Designing a nanobody against an LpdD-like protein

The target is an LpdD-like chaperone-like domain-containing protein from Campylobacterota, possibly just one domain of it. The site of interest spans helices and a neighboring strand and loop, mixing nonpolar and charged side chains.

Target sequence: MILISYGDNRCTVYLTYSYIGQDLLVIITGGDKHIGGISLTDTNGILSIKKEGHKEDIISKMVSPLIYEKTKKDTLVVCGIHLDNITKDEIDTIMENVKVCVNKFLKAIDE

Starting nanobody: QVQLQESGGGLVQAGGSLRLSCAASGNTFSDYYIGWYRQAPGKEREFVAAISNDGWTIYADSVKGRFTISRDNAKNTVYLQMNSLKPEDTAVYYCASGARRYWGQGTQVTVSS

Structure prediction before any mutation:
């Protein structure tokens, strides 16, 4: 199992992935890990499940289509990042750390 | 029901600029992701750029630095500003919602050398 991470302190983001046949499962976590948002992208588009009161579905909605378009593989993203009393600066930091992790992932699987 | 209408295509000299527009109607703007794709004759449709509801942008490597995607939520419109155009950018450009779920009719962009 490959673990990719980026960031400092409680804003560290973790990315793990596995293949389901030719398809990708990508799990993005941070803070108190959980299932917060889920997005599947295939040739027909994106399907997402929203968890009330959280913004992790924003991350899965952004990341799933990006990975699909870069890899041409059906992509399921599961995201769960929770920080108590999260600040706006921390939200911005986490979003940047997600981008770094996704870029590292894309380089790691490039042929 | 979702409807997408592209405009702004045309013929332009290499090095020039064009701005494409995608007007969205129905519940398209409640979706998180509207993007641009392009298809040259005899080639597969390829991703160009996308923008989320919150203004997060994604670009294909081939257009990064030259193209800028933006949105105007009041007008339900997504824009693609295309600068430093190359003949390789010649294609039909499609607006899409839901990553690939709903498509516009396409607008032709032709870049002459």
């Amino acid at each position: 199992m490959i673990l990719i991470s980026y960031g400092d302190n409680r804003c560290t983001v973790y990315l793990t992935y596995s293949y389901i046949g030719q398809d990708l499962l990508v799990i993005i976590t941070g803070g108190d890990k959980h299932i917060g948002g889920i997005s599947l992208t295939d040739t027909n588009g994106i399907l997402s499940i929203k968890k009330e009161g959280h913004k992790e579905d924003i991350i899965s909605k952004m990341v799933s289509p990006l990975i699909y378009e870069k890899t041409k593989k059906d992509t399921l993203v599961v995201c769960g990042i929770h920080l108590d009393n999260i600040t706006k600066d921390e939200i911005d930091t986490i979003m940047e750390n997600v981008k770094v992790c996704v870029n590292k992932f894309l380089k790691a699987i490039d042929e | 029901q979702v409807q997408l209408q592209e405009s702004g295509g045309g013929l332009v000299q290499a090095g020039g600029s064009l701005r494409l527009s995608c007007a969205a109607s129905g519940n398209t703007f409640s979706d998180y992701y509207i993007g641009w794709y392009r298809q040259a004759p005899g080639k597969e449709r390829e991703f160009v750029a996308a923008i989320s509801n919150d203004g997060w942008t994604i670009y294909a490597d081939s257009v990064k630095g030259r193209f800028t995607i933006s949105r105007d939520n009041a007008k339900n419109t997504v824009y693609l500003q295309m600068n430093s155009l190359k003949p390789e950018d010649t294609a039909v450009y499609y607006c899409a919602s839901g990553a690939r779920r709903y498509w516009g009719q396409g607008t032709q962009v032709t870049v002459s050398s």

All structures and binding effects here are computed rather than measured, and may be mistaken. Numbering runs sequentially along each chain, not by an antibody scheme. Every mutation is in the nanobody, and each mutant is built on and compared with the reference, the best design so far. The first reference is the starting nanobody, which the prediction cannot place reliably on the target.

Up, down or flat: binding after Trp56Tyr in CDR2 together with Ala99Leu in CDR3? Prediction: down. One aromatic side chain shrinks and a small nonpolar one grows. Neither design settles on the target, so contacts offer no explanation.

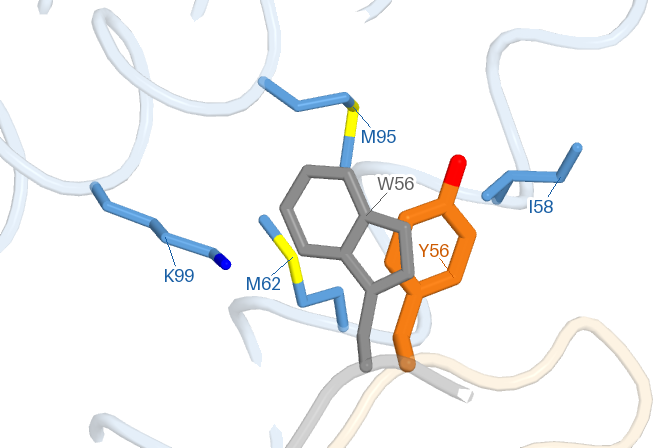
Trp56Tyr near target Ile58, Met62, Met95 and Lys99, with the old side chain gray, the new one orange and target residues blue. These views use one predicted model apiece and draw its polar contacts as dashes; only those that persist from model to model count as bonds in the text.

Would the Ala99Gln mutant be a stronger or weaker candidate for binding? Prediction: weaker, it seems. A longer, polar side chain in CDR3 leaves the placement uncertain, and the cause of the decline is unclear.

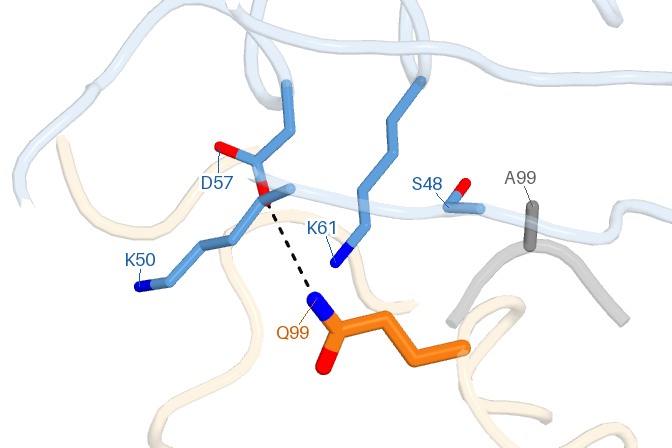
Ala99Gln near target Ser48, Lys50, Asp57 and Lys61, with the old binder laid onto the new pose.

Does Tyr33His in CDR1, paired with Ser52Asn in CDR2, strengthen or weaken the complex? Prediction: weakens it. The pair brings a smaller ring and a new amide, but still no dependable pose. We cannot tell which mutation is responsible.

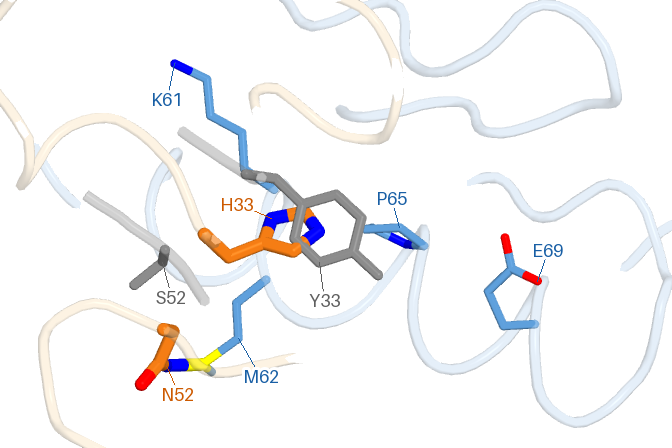
Tyr33His and Ser52Asn with target Lys61, Met62, Pro65 and Glu69.

If Tyr32Arg in CDR1 and Arg101Ile in CDR3 were made together, would you call the result a stronger or weaker binder? Prediction: weaker. A positive charge leaves one loop and appears in another, with no reliable interface to interpret. The starting nanobody remains the reference.

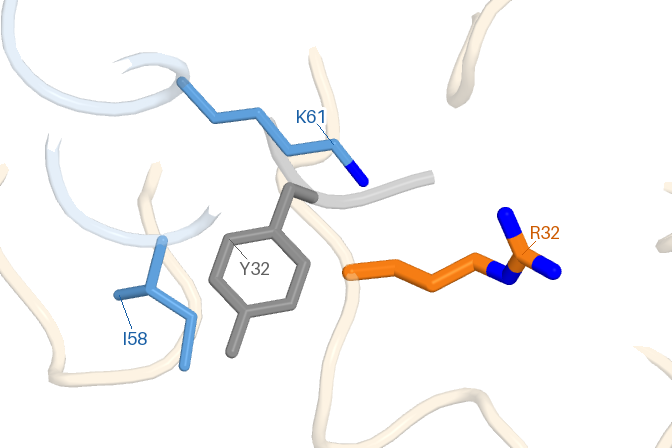
Tyr32Arg beside target Ile58 and Lys61.

Up, down or flat: binding after Asp54Tyr in CDR2? Prediction: up. The nanobody now takes a definite position, with Tyr54 resting against target Ile58 and Met95. An aromatic ring probably suits these greasy side chains better than a carboxylate, which is costly to strip of water. This mutant becomes the reference.

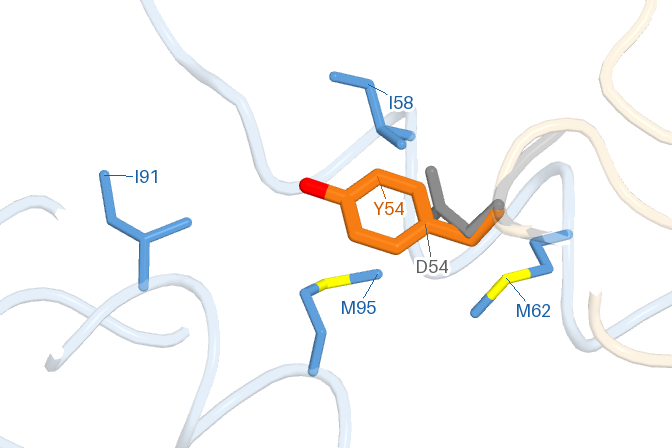
Asp54Tyr among target Ile58, Met62, Ile91 and Met95, with the old binder laid onto the new pose.

Would Ser52Asn on its own make a stronger or weaker candidate? Prediction: stronger, it seems. Both serine and asparagine touch target Met62, but the binder's Tyr54 gains a hydrogen bond to target Asp92, so the benefit may come from a shift in CDR2. The same mutation was part of an unfavorable pair earlier, a reminder that companions and background can matter. Asn52 is kept.

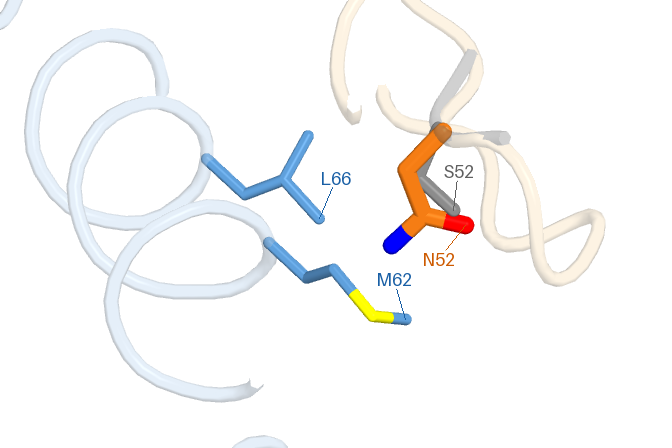
Ser52Asn beside target Met62 and Leu66.

Does Ile58Asn in the binder's CDR2 strengthen or weaken the complex? Prediction: strengthens it. Isoleucine lies against target Leu66; asparagine keeps that contact and also reaches Lys70. An amide may fit this border between nonpolar and charged surface better, although the binder's Ala99 loses touch with target Ile46 and Pro65. Asn58 joins the reference.

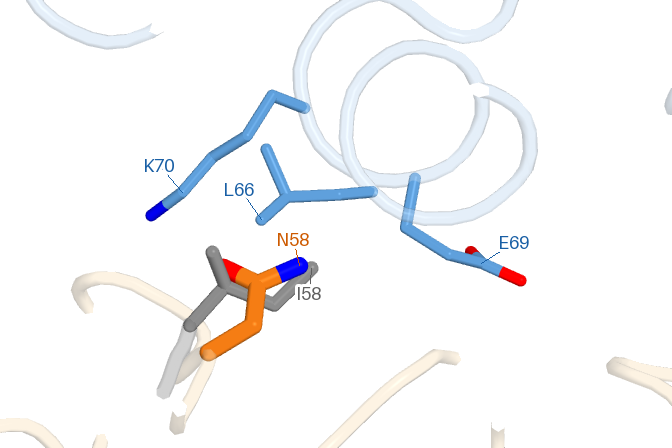
Ile58Asn with target Leu66, Glu69 and Lys70.

If Gly98Trp were made in CDR3, would you call the result a stronger or weaker binder? Prediction: much weaker. Gly98 forms a backbone-to-backbone hydrogen bond with target Ile46, while the mutant has no reliable placement. Where two main chains come this close, a bulky indole probably cannot fit.

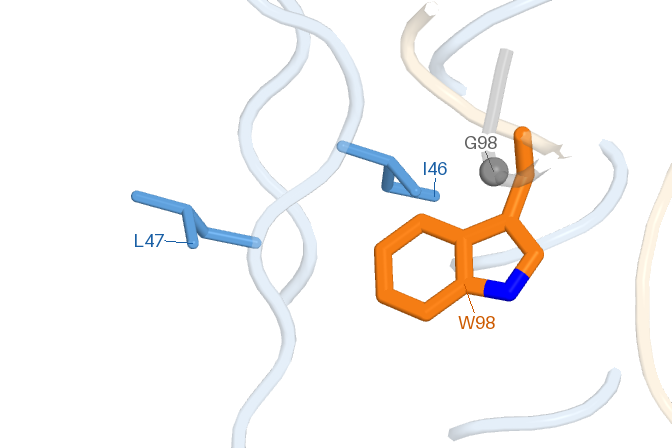
Gly98Trp near target Ile46 and Leu47, laid onto the earlier design's pose.

Up, down or flat: binding after Tyr32Gly? Prediction: flat. Tyr32 leans on target Ile58 and Lys61, whereas glycine makes no lasting contact, and the binder's Tyr33 also loses target Leu66. These contacts seem to contribute little. The reference keeps Tyr32.

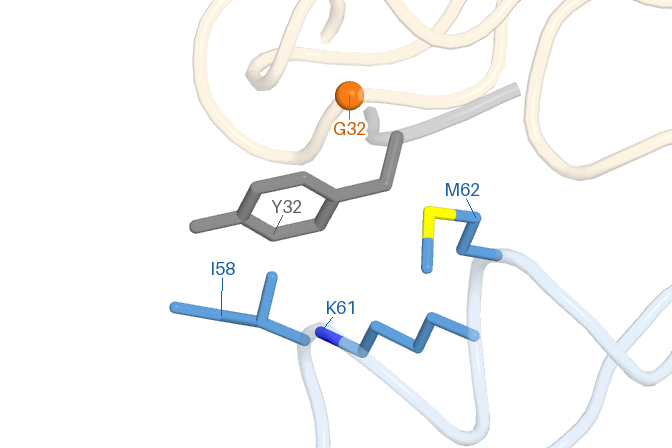
Tyr32Gly with target Ile58, Lys61 and Met62.

Would the Tyr33Ala mutant be a stronger or weaker candidate? Prediction: much weaker, it seems. Tyr33 covers target Pro65 and Leu66, and with alanine the pose becomes uncertain. Aromatic rings stack well on proline, and a methyl group presumably cannot replace that surface. Adjacent tyrosines can evidently differ greatly in importance.

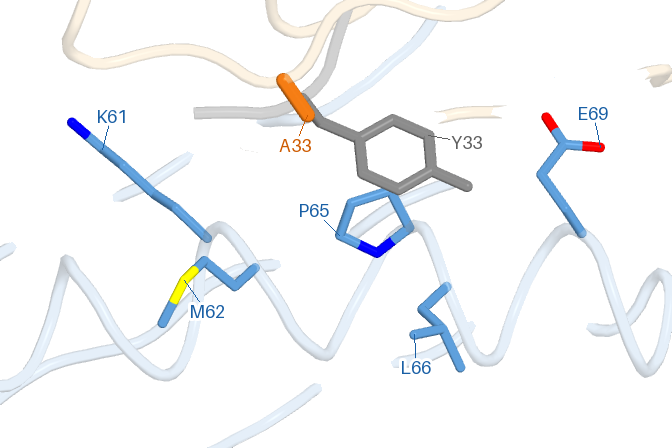
Tyr33Ala near target Met62, Pro65, Leu66 and Glu69, laid onto the earlier design's pose.

Does Arg100Tyr with Arg101Lys, both in CDR3, strengthen or weaken the complex? Prediction: weakens it greatly. In the reference, Arg100 forms a salt bridge with target Glu69 and touches Thr43 and Tyr68, despite the like charge of Lys72 nearby. Arg101 hydrogen-bonds to the backbone of target Ile46 and touches Leu47. The mutant has no dependable pose. Tyrosine cannot make the salt bridge, and lysine offers fewer hydrogen-bond donors than arginine; either loss could matter.

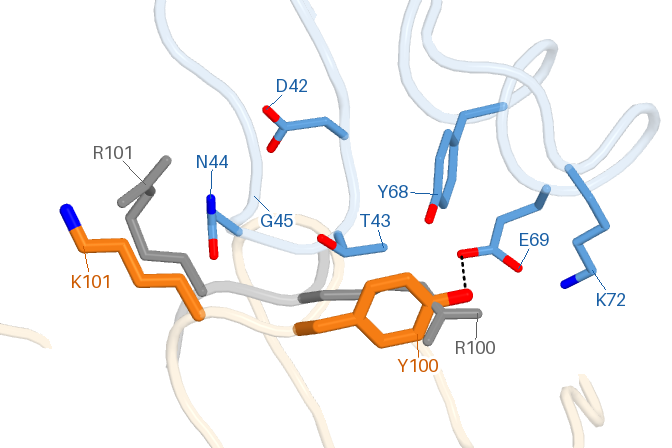
Arg100Tyr and Arg101Lys with target Thr43, Asn44, Gly45, Tyr68, Glu69 and Lys72.

If Tyr32Val were made, would you call the result a stronger or weaker binder? Prediction: neither; comparable to before. Like glycine, valine gives up the contacts with target Ile58 and Lys61 at no apparent cost, further suggesting that this ring is dispensable. The reference is unchanged.

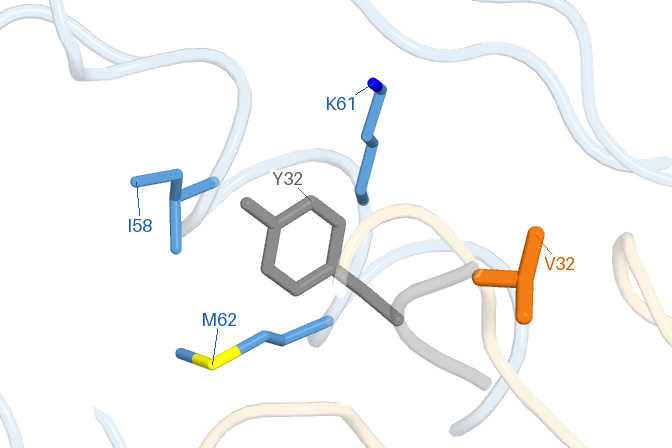
Tyr32Val with target Ile58, Lys61 and Met62.

Up, down or flat: binding after Trp56Phe? Prediction: down. Trp56 spreads across target Val63, Leu66, Val98 and Lys99, whereas phenylalanine reaches only Met62. Elsewhere, the binder's Tyr54 picks up target Ile58 and its Tyr33 loses Leu66. A single ring probably fills this largely hydrophobic patch between helices less well than the indole.

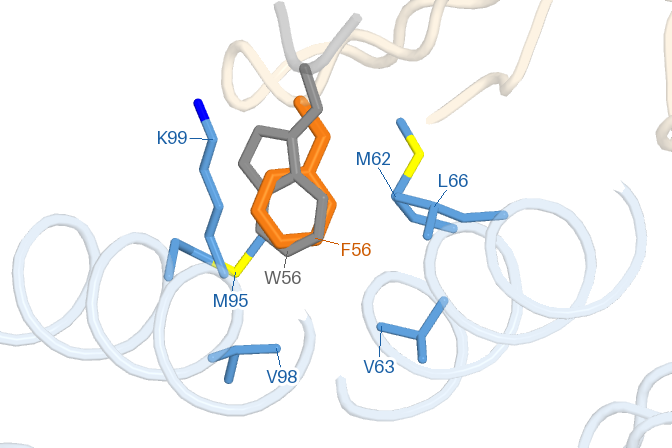
Trp56Phe among target Met62, Val63, Leu66, Met95, Val98 and Lys99.

Would Tyr54Met with Arg101Tyr make a stronger or weaker candidate? Prediction: much weaker, it seems. The pair removes the ring that sits on target Met95 and the arginine that engages Leu47 and the Ile46 backbone, and no trustworthy pose remains. Disturbing both CDR2 and CDR3 may cost two anchors at once, but their shares cannot be separated.

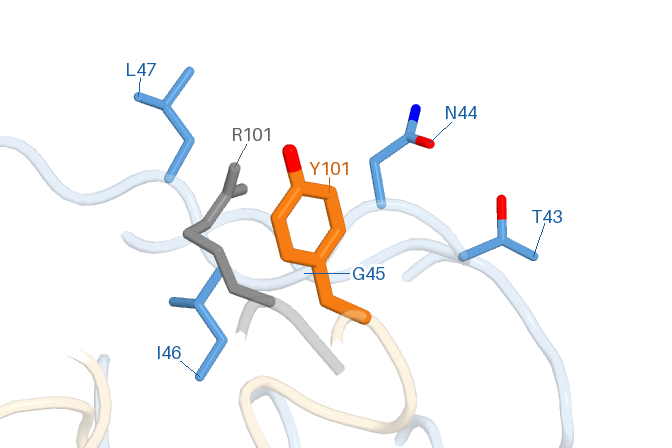
Arg101Tyr beside target Thr43, Asn44, Gly45, Ile46 and Leu47.

Does Asn53Ser in CDR2, combined with Gly98Asn, strengthen or weaken the complex? Prediction: strengthens it. Position 53 has no persistent target contact either way. Asn98 hydrogen-bonds to the backbone of target Ile46, as glycine did, and also nestles against that residue. The binder's Ala99 regains Ile46, and Arg101 adds packing and a hydrogen bond to the backbone of target Asn44, though Arg101 leaves Leu47 and Arg100 leaves Tyr68. A compact amide may fit where tryptophan apparently does not, but neither mutation is tested alone. Both are carried forward.

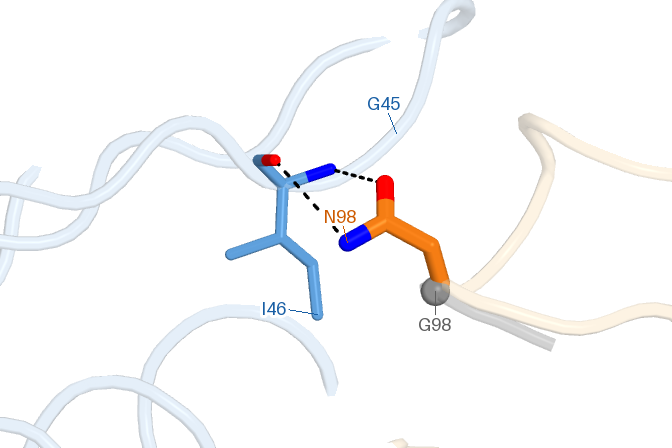
Gly98Asn beside target Gly45 and Ile46.

If Asp31Lys were made in CDR1, would you call the result a stronger or weaker binder? Prediction: much weaker. Asp31 only grazes target Lys61, and lysine finds no steady partner. Farther away, the binder's Asp61 loses its salt bridge with target Lys70, and its Asn98 and Arg101 lose their hydrogen bonds to the Ile46 and Asn44 backbones, respectively. Asn58 gains a hydrogen bond to target Lys70 and Arg100 regains Tyr68, evidently without compensating. Repulsion from Lys61 might shift the whole nanobody, though the local contacts alone do not explain so large a drop.

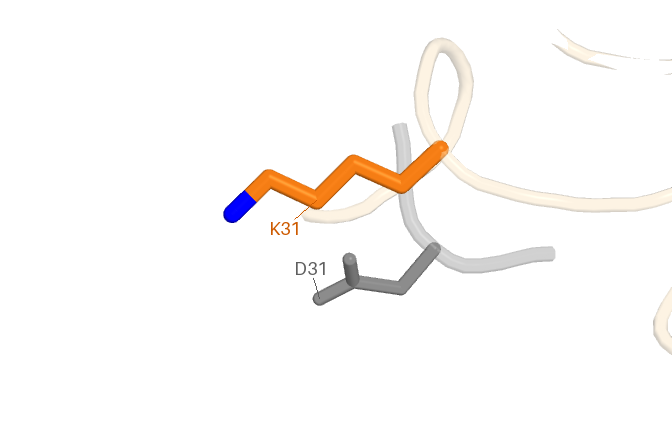
Asp31Lys, with no target residue close enough to be drawn.

Up, down or flat: binding after Thr57Ala in CDR2? Prediction: down. Neither side chain stays in contact with the target, yet the binder's Arg101 loses target Gly45. Threonine may support the nanobody's own structure; the contacts do not settle the matter.

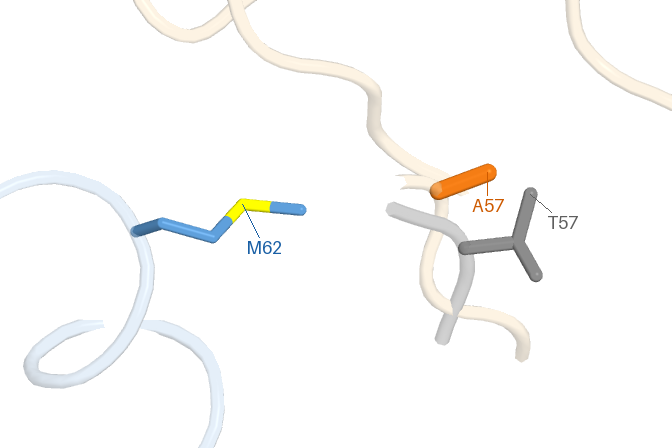
Thr57Ala with target Met62.

Would the Tyr33Arg mutant be a stronger or weaker candidate? Prediction: much weaker, it seems. Tyrosine's packing on target Pro65 gives way to an uncertain pose. Since both small alanine and long, charged arginine fare poorly, the position probably needs a broad ring more than mere bulk.

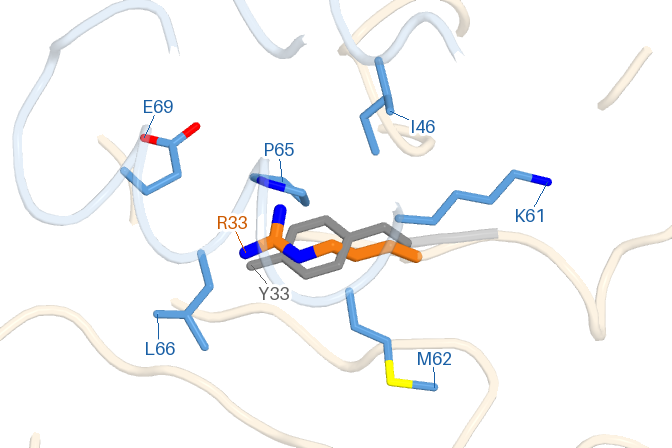
Tyr33Arg near target Lys61, Met62, Pro65, Leu66 and Glu69, laid onto the earlier design's pose.

The best design overall carries Ser52Asn, Asn53Ser, Asp54Tyr, Ile58Asn and Gly98Asn. It is predicted to bind far better than the start, with moderate confidence in the modelled interface.

Final nanobody: QVQLQESGGGLVQAGGSLRLSCAASGNTFSDYYIGWYRQAPGKEREFVAAINSYGWTNYADSVKGRFTISRDNAKNTVYLQMNSLKPEDTAVYYCASNARRYWGQGTQVTVSS

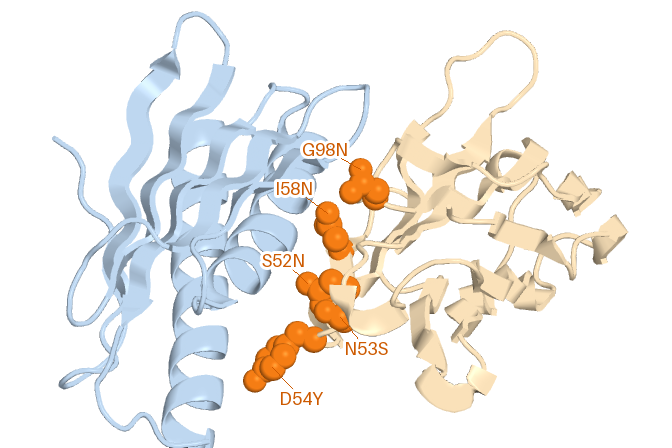
The final complex, with the target pale blue, the binder pale orange and side chains that differ from the start as orange spheres.

What, then, does this target want? The predictions favor aromatic side chains on its helices: the binder's Tyr33 on target Pro65, Tyr54 on Met62 and Met95 with a hydrogen bond to Asp92, and Trp56 across Met62, Val63, Met95, Val98 and Lys99. Beside these, they favor small amides, with the binder's Asn52 at target Met62 and Asn58 at Leu66.

Along the target's strand and loop, the predictions favor hydrogen bonds to the backbone, from the binder's compact Asn98 to Ile46 and from Arg101 to Asn44 and Ile46, although these residues are changed to or from that state only in pairs. The model also pairs opposite charges, binder Arg100 with target Glu69 and binder Asp61 with target Lys70. Framework Tyr37 and Phe47 contact target Glu69 too, but are untested.

Binder position 32 tolerates small residues. The predictions argue against giving up the ring at 33, shrinking the one at 56, putting tryptophan at 98 or replacing both CDR3 arginines. They also favor keeping Asp31 and Thr57, which appear to matter despite little or no direct contact.